# Tuning a minibinder against a MaoC/PaaZ protein

The target is a MaoC/PaaZ C-terminal domain-containing protein from Virgibacillus.

Target sequence: MKFHEFTVDDTFFTDEVHMTKEKIIEFAQAYDPQFLHTDEEAAKEGPYGSITASSFHVLIAVWSEFIKMDILGEDSRGSLGVDKIQWQGPVRPGDTLTGIFKVINIKEITDKTRGIVSLEATILNQRGQEVVKGKIEVFAAV

Starting binder: SEASERRRQPGFVTKEDVDELIASVRQKVAAENGGTYDPNSEDGQRLKRLYERLYSYAERKEAEEAAAQ

Structure prediction before any mutation:
């Protein structure tokens, strides 16, 4: 979609992501090696009573499903940033995640070749609990 | 071309998409609770608020499309 094809309140639902224990540990060992995400025995004594996924893993896994929807596709012109990301709840082995991406702002800029699309990202688990919420700003081609 | 453009339609979420998502979550909640769904439970109240929020987005988009015709 080109910049002018977006309107405020455009909403997209991603496919489900299955958060297996093996994927949780593999990601965390490489990218977020906290004991809460890598050490099952230590994590049982932790605040969540079990191993949990890195919150960065949760965000990236669902973002990947959004990208696979090909909404921007070849009209992608990079990313401005991410703002006010909140880790609102744990993700445990066996949880399934769904992303809800809503256009909350559209901004023209002096670079006439692209515009800013602000996406509110909400990630739900299988019980409909919000585990991540944030704003992701991307550039779309004019 | 036209086929490529159809694959990238803005505003994919309809009232039907919201209903489908909520129905899927209800089924998973029921499965975790021994096959029953209680709309008055904490899960049920949360899903009601989620439904109302998402449905309002779809409703506004459908109204905007109708007004443009």
């Amino acid at each position: 979609m080109k910049f002018h094809e977006f309107t405020v309140d455009d909403t997209f639902f991603t496919d489900e992501v299955h958060m297996t224990k093996e994927k949780i540990i593999e990601f965390a060992q490489a990218y977020d090696p906290q004991f809460l995400h890598t050490d099952e025995e230590a994590a049982k004594e932790g605040p969540y009573g079990s191993i949990t996924a890195s919150s960065f893993h949760v965000l990236i896994a669902v973002w990947s499903e959004f990208i696979k929807m090909d909404i921007l596709g070849e009209d992608s012109r990079g990313s401005l940033g991410v703002d006010k990301i909140q880790w609102q709840g744990p993700v445990r082995p066996g949880d399934t995640l769904t992303g809800i991406f809503k256009v909350i702002n559209i901004k023209e800029i002096t670079d006439k070749t692209r515009g800013i699309v602000s996406l509110e990202a909400t990630i739900l688990n299988q019980r409909g609990q919000e585990v991540v919420k944030g704003k992701i700003e991307v550039f779309a081609a004019v | 071309s036209e086929a490529s453009e159809r694959r990238r339609q803005p505003g994919f979420v309809t009232k039907e998409d919201v209903d489908e998502l909520i129905a899927s979550v209800r089924q998973k909640v029921a499965a975790e609770n021994g096959g029953t769904y209680d709309p008055n439970s904490e899960d049920g109240q949360r899903l009601k608020r989620l439904y109302e929020r998402l449905y309002s987005y779809a409703e506004r988009k459908e109204a905007e499309e109708a007004a443009a015709q």

All structures and effects described here come from computation, not from experiment.

## Round 1: P10L/K28H

The pair P10L/K28H is predicted to be beneficial and gives the new working design. In binder helix 1, P10 has no steady partner, while leucine just grazes target I71. In helix 2, H28 keeps the lysine's packing against target Q126 but gives up its salt bridge to target E16. Elsewhere, binder F12 gains contact with target M1 and D10, and binder E32 loses its hydrogen bond to target Q126. Neither replacement can be credited alone.

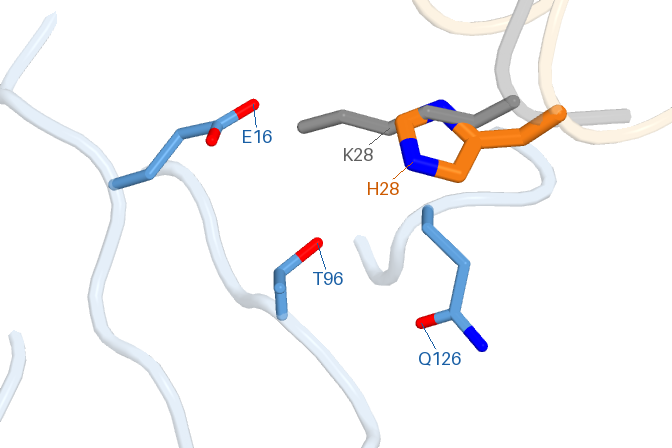
K28H, with the old side chain in gray, the new one in orange and target E16, T96 and Q126 in blue. Throughout, dashed lines are the polar contacts of just the one model drawn; some don't hold up in repeat predictions, and the text doesn't count them.

## Round 2: F12V

As a result of F12V, predicted affinity rises, and the replacement is carried forward. The phenylalanine, in the loop after binder helix 1, lies against target M1, D10 and F12, whereas valine touches only the target's F12. Meanwhile binder R6 gains a salt bridge to target E5, binder L10 reaches target M1, and binder K61 hydrogen-bonds to the backbone of target V8. A smaller side chain may let the surrounding structure settle better.

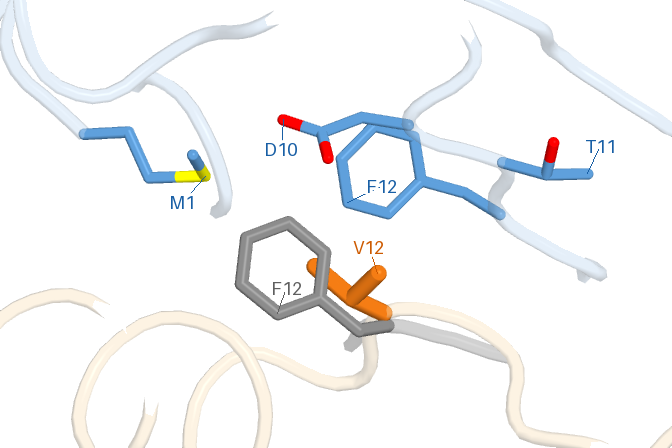
F12V beside target M1, D10, T11 and F12.

## Round 3: L54Q

If L54Q is made, the binder is expected to bind far worse, so the working design stands. L54, in binder helix 3, rests on F13 and I100, nonpolar residues on the target's strands. With glutamine, the binder cannot be placed reliably. The likely cost is putting a polar amide on a greasy patch that offers it little hydrogen bonding.

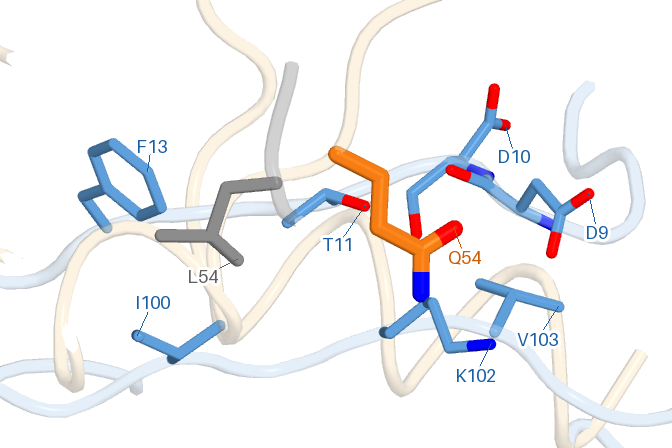
L54Q laid onto the earlier design's pose, with target residues including T11, F13 and I100.

## Round 4: L10A/L54Q

Predicted target engagement with L10A/L54Q is greatly reduced relative to the working design, and both are dropped. Alanine shortens the binder side chain that meets target M1, while glutamine again replaces the leucine on target F13 and I100. No dependable complex emerges. Since L54Q is so damaging alone, this says little about L10A.

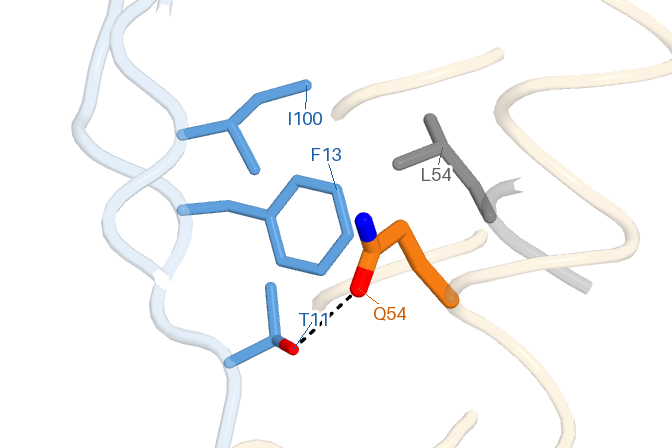
L54Q with target T11, F13 and I100.

## Round 5: Q9E/L54Q

The computed verdict on Q9E/L54Q is strongly detrimental, and neither is kept. Q9, in binder helix 1, has no lasting contact with the target, and the variant's binding mode is uncertain. A new negative charge there evidently does not make up for losing binder L54.

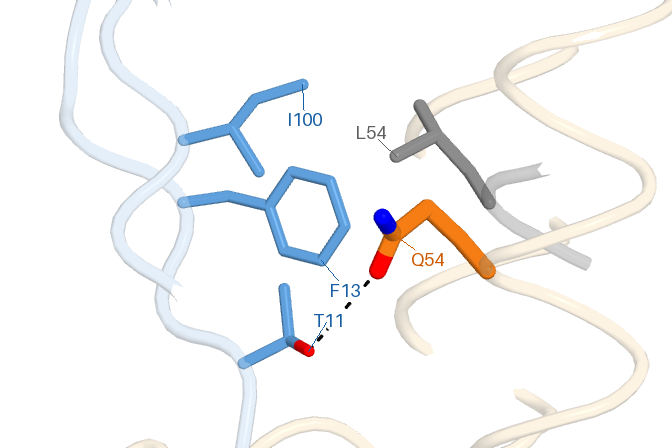
Target T11, F13 and I100 around the L54Q replacement.

## Round 6: V18Y

As a result of V18Y, much predicted affinity is lost, so valine stays. V18, in binder helix 2, sits against target F13, a ring also surrounded by binder V13, L21 and L54. The tyrosine variant finds no convincing fit, probably because this crowded cluster lacks room for another ring.

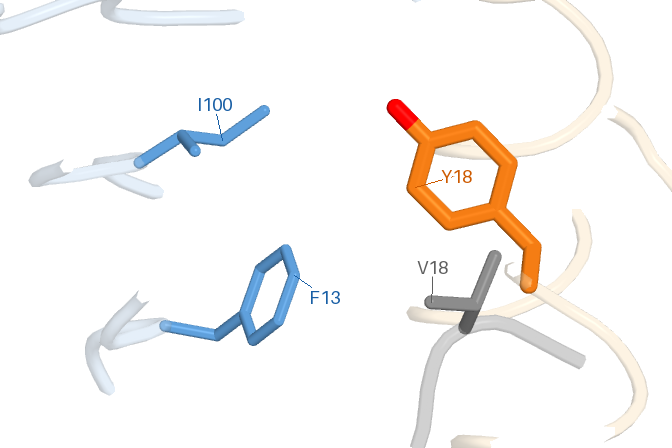
V18Y near target F13 and I100.

## Round 7: V13Y/V25M

With V13Y/V25M, the binder is predicted to bind far worse, and the pair is set aside. Binder loop residue V13 lies along target T11, F12 and F13 and shares a backbone-to-backbone hydrogen bond with T11. Tyrosine loses that bond and the F12 contact. In binder helix 2, M25 trades target R127 for L124, Q126 and G128. Binder R53 also loses its salt bridge to target E130, and binder K61 its hydrogen bonds to target T7 and V8. This round alone cannot apportion the blame.

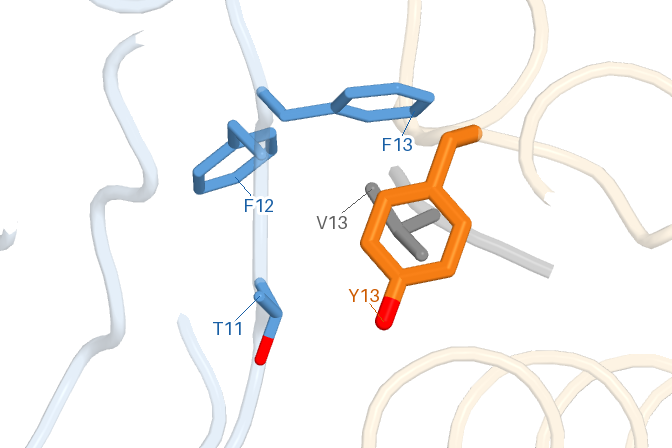
V13Y alongside target T11, F12 and F13.

## Round 8: V25M

With V25M alone, modelled target engagement is comparable to that of the working design, which keeps valine. Methionine leaves target R127 for L124 and G128, and binder E32 stops packing against R127, apparently an even trade. By inference, V13Y is the main problem in round 7, perhaps because its bulk pries the loop off the target strand.

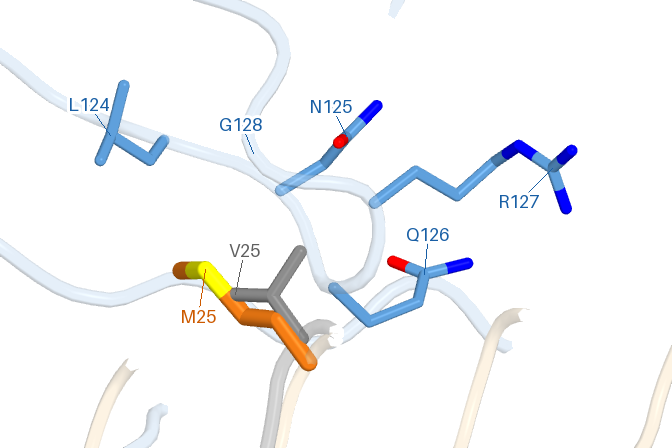
V25M with the target stretch from L124 to G128.

## Round 9: V29L

V29L is computed to be inconsequential and is not adopted. At this position in binder helix 2, valine and leucine both lean on target R127. The extra carbon finds no new partner, which may be why so little changes.

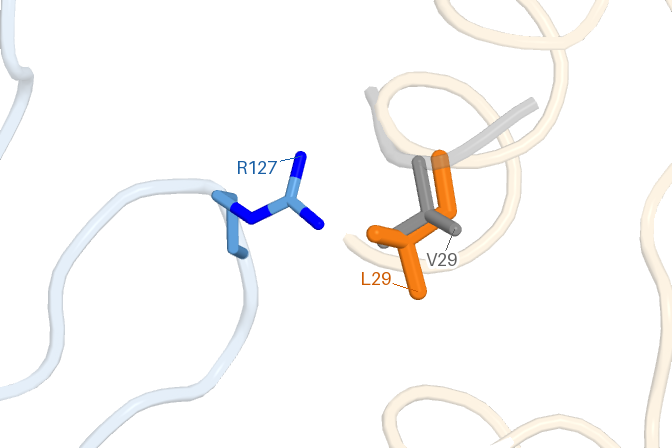
V29L next to target R127.

## Round 10: R46L/R53F

As a result of R46L/R53F, predicted affinity falls sharply, and both arginines of binder helix 3 are retained. R46 hydrogen-bonds to the backbone of target R127, despite their like charges, and touches target Q129. R53 forms a salt bridge with target E130 while lying near target K133. The variant has no trustworthy bound arrangement. Nonpolar side chains would remove any repulsion but also the polar bonds, which may matter more.

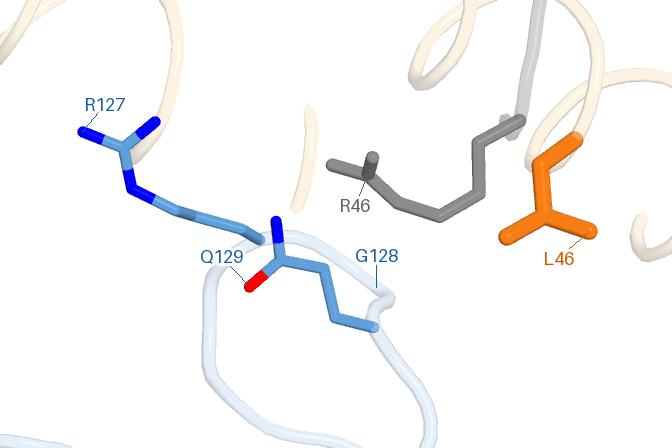
R46L with target R127, G128 and Q129.

## Round 11: R53H

If R53H is made, the binder is expected to bind worse, so arginine remains. Histidine holds no consistent contact with the target. Shorter and mostly uncharged, it seems unable to replace the salt bridge to target E130, and any relief from repulsion by target K133 does not compensate.

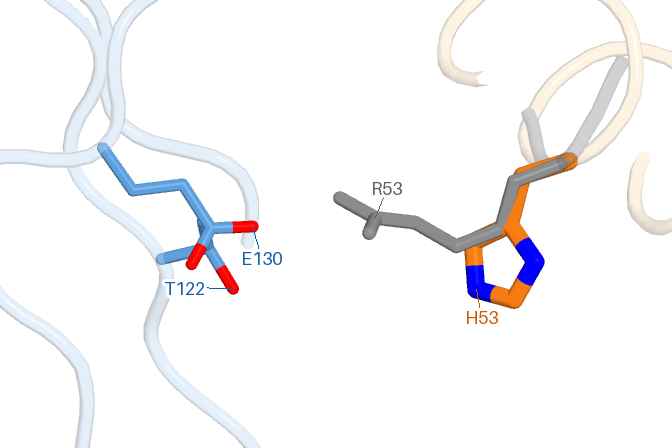
R53H with target T122 and E130.

## Round 12: R7L

The predicted effect of R7L on target engagement is a large reduction, and the working design is unchanged. R7, in binder helix 1, rests against target M1, and with leucine the binder's placement becomes uncertain. That contact does not readily explain the result, since leucine should also suit a methionine.

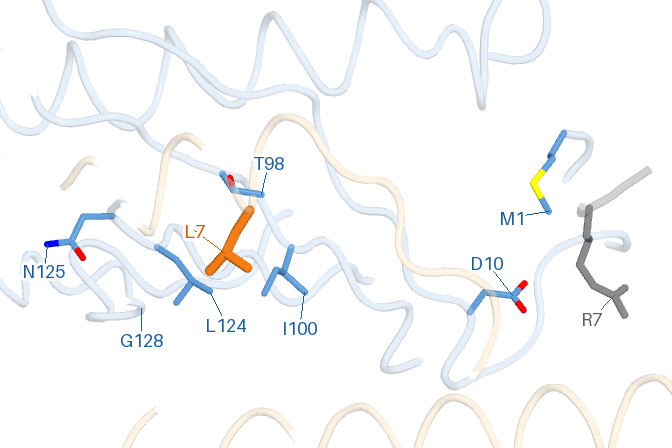
R7L laid onto the earlier design's pose, with target residues including M1 and D10.

## Round 13: R7N/L54M

For R7N/L54M, the computed verdict is strongly detrimental, and both are discarded. The pair alters the binder side chains that meet target M1 and the target's F13 and I100 patch, and no reliable complex results. Methionine preserves nonpolar character at position 54, but position 7 is already known to be sensitive, so L54M cannot be judged separately.

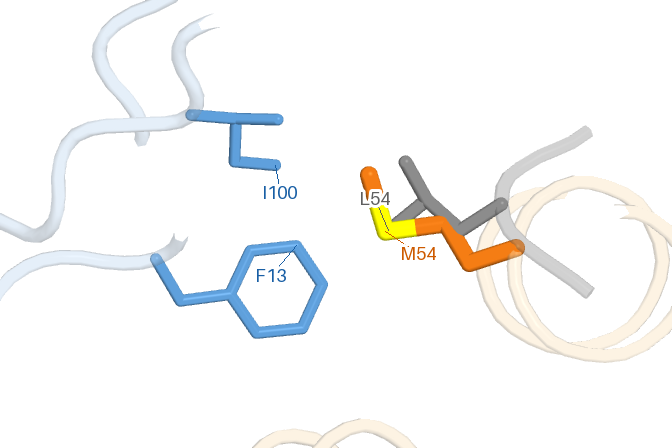
L54M with target F13 and I100.

## Round 14: L10W/L54I

As a result of L10W/L54I, a great deal of predicted affinity is lost, and both leucines stay. Binder W10 keeps target M1 and adds E5, while binder R7 gains a hydrogen bond to the E5 backbone. Binder I54 holds target F13 but no longer reaches I100. Isoleucine branches closer to the backbone and may span the patch poorly, though the tryptophan could also be responsible.

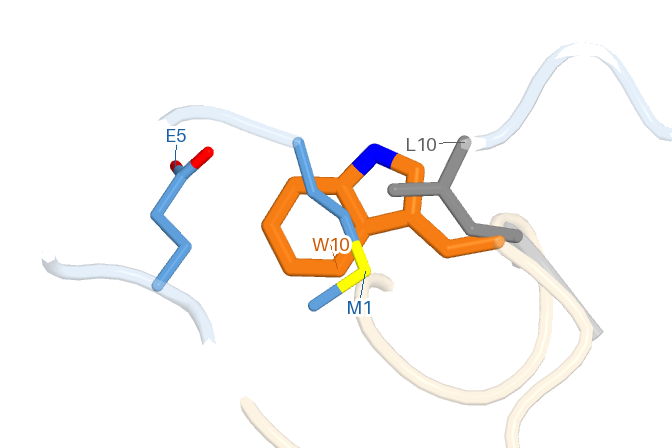
L10W beside target M1 and E5.

## Round 15: V25L/Y57L

If V25L/Y57L is made, the binder is predicted to bind better, and both enter the working design. Binder position 25 shifts its packing from target R127 to Q126, and position 57, in helix 3, from target K102 to D9. Binder E32 regains its hydrogen bond to target Q126, and binder R7 bonds to the backbone of target E5. Binder R46 now touches target G128, and its charge no longer sits close to that of R127. The gain may reflect a subtle reseating of the interface, with the share of each leucine unknown.

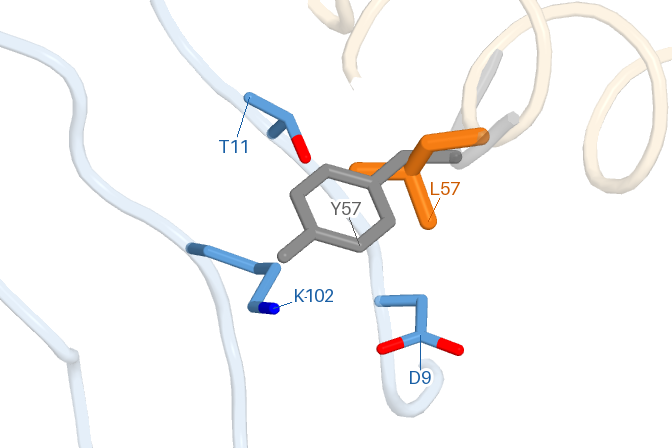
Y57L with target D9, T11 and K102.

## Round 16: L54Q

Modelled target engagement with L54Q is far below that of the updated working design, so leucine is kept. Binder L54 still covers target F13 and I100, and glutamine again leaves the binding mode unresolved. The leucines at binder positions 25 and 57 do not appear to make this patch dispensable.

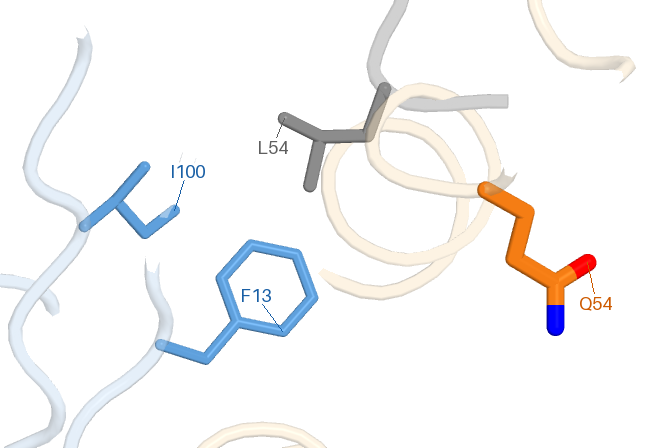
L54Q laid onto the earlier design's pose, with target F13 and I100.

## Round 17: V13A

The prediction for V13A is that it matters little, and valine stays. Alanine gives up packing against target T11 and F12 but retains the F13 contact and the backbone hydrogen bond to T11. Read alongside round 7, this suggests that backbone pairing counts for more here than side-chain coverage.

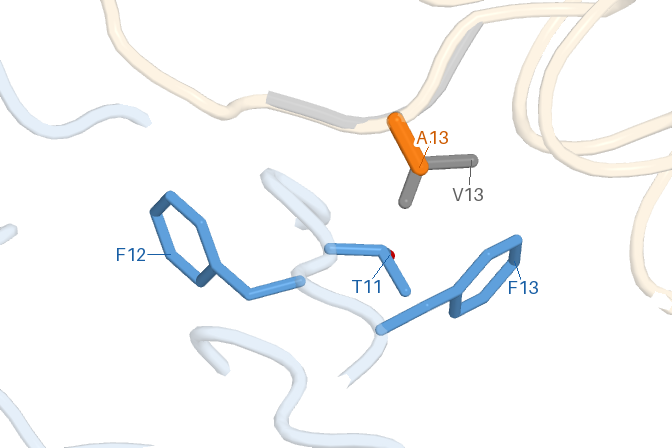
V13A alongside target T11, F12 and F13.

## Round 18: R46Y

As a result of R46Y, predicted affinity drops, and the replacement is rejected. Tyrosine still lies against target G128 and Q129, but its hydrogen bond moves from the backbone of R127 to that of G128. Binder E32 loses its bond to target Q126, and binder L50 and L54 come away from target L124 and F13, respectively. The rigid ring may fit locally at the price of displacing helix 3.

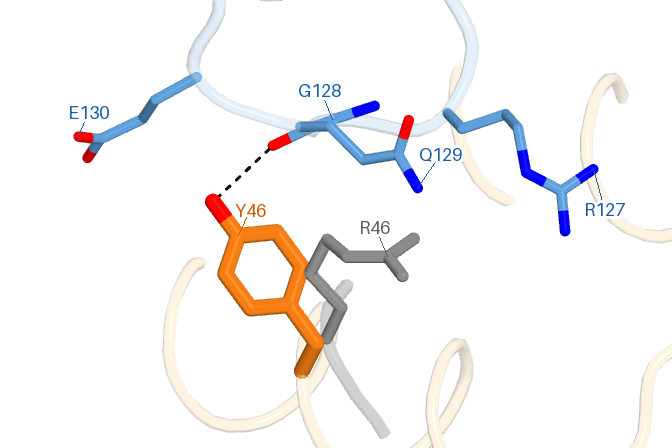
R46Y with target R127, G128, Q129 and E130.

## Round 19: E32D/L54Q

With E32D/L54Q, the binder is expected to bind far worse, and neither is carried forward. In binder helix 2, the shorter D32 keeps the salt bridge to target R127 but loses its packing there and the hydrogen bond to target Q126. Binder Q54 only brushes target T11, F13 and I100. L54Q alone could account for the decline, so the cost of E32D remains open.

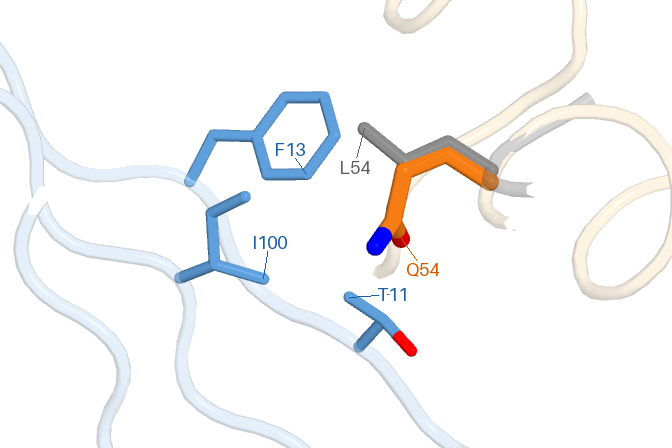
L54Q shown with target T11, F13 and I100.

## The resulting design

The best design comes from round 15 and carries P10L/F12V/V25L/K28H/Y57L. It is predicted to bind far better than the starting binder, and its interface is modelled with confidence.

Final binder: SEASERRRQLGVVTKEDVDELIASLRQHVAAENGGTYDPNSEDGQRLKRLYERLYSLAERKEAEEAAAQ

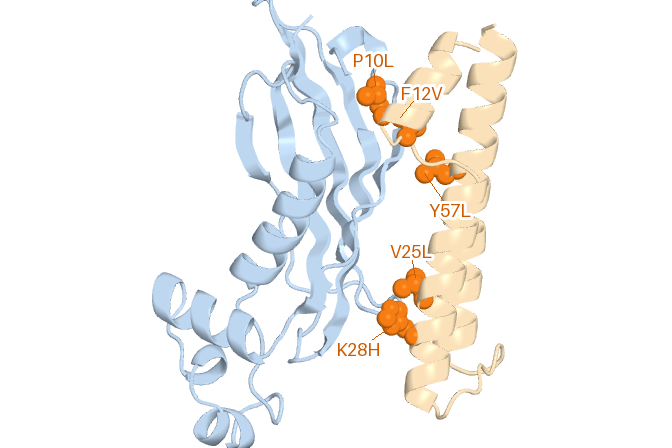
The final complex, with the target in pale blue, the binder in pale orange and the side chains that differ from the start as orange spheres.

## What this target wants from a binder

The predictions favor a nonpolar center on the target's strands. Binder V13, V18, L21 and L54 surround target F13, with L54 also reaching I100 and L50 covering target L124. Leucine at 54 is the best-supported preference. Position 13 accepts valine or alanine, both of which preserve the backbone bond to target T11.

Around the target loop from Q126 to E130, they favor modest packing groups at binder positions 25, 28 and 29, together with charged side chains. Binder E32 and D43 pair with target R127, and R46 bonds to its backbone. Arginine is preferred to histidine at binder 53, although its salt bridge to target E130 is not among the final contacts.

Near the target's N terminus, binder L10 and a compact V12 cover M1, while basic R6, R7 and K61 meet the acidic target residues E5 and D10.

The predictions argue against glutamine at binder 54, tyrosine at 18, 46 and probably 13, and leucine at 7. Favorable replacements lie around the edges of the interface and leave the cluster on target F13 intact.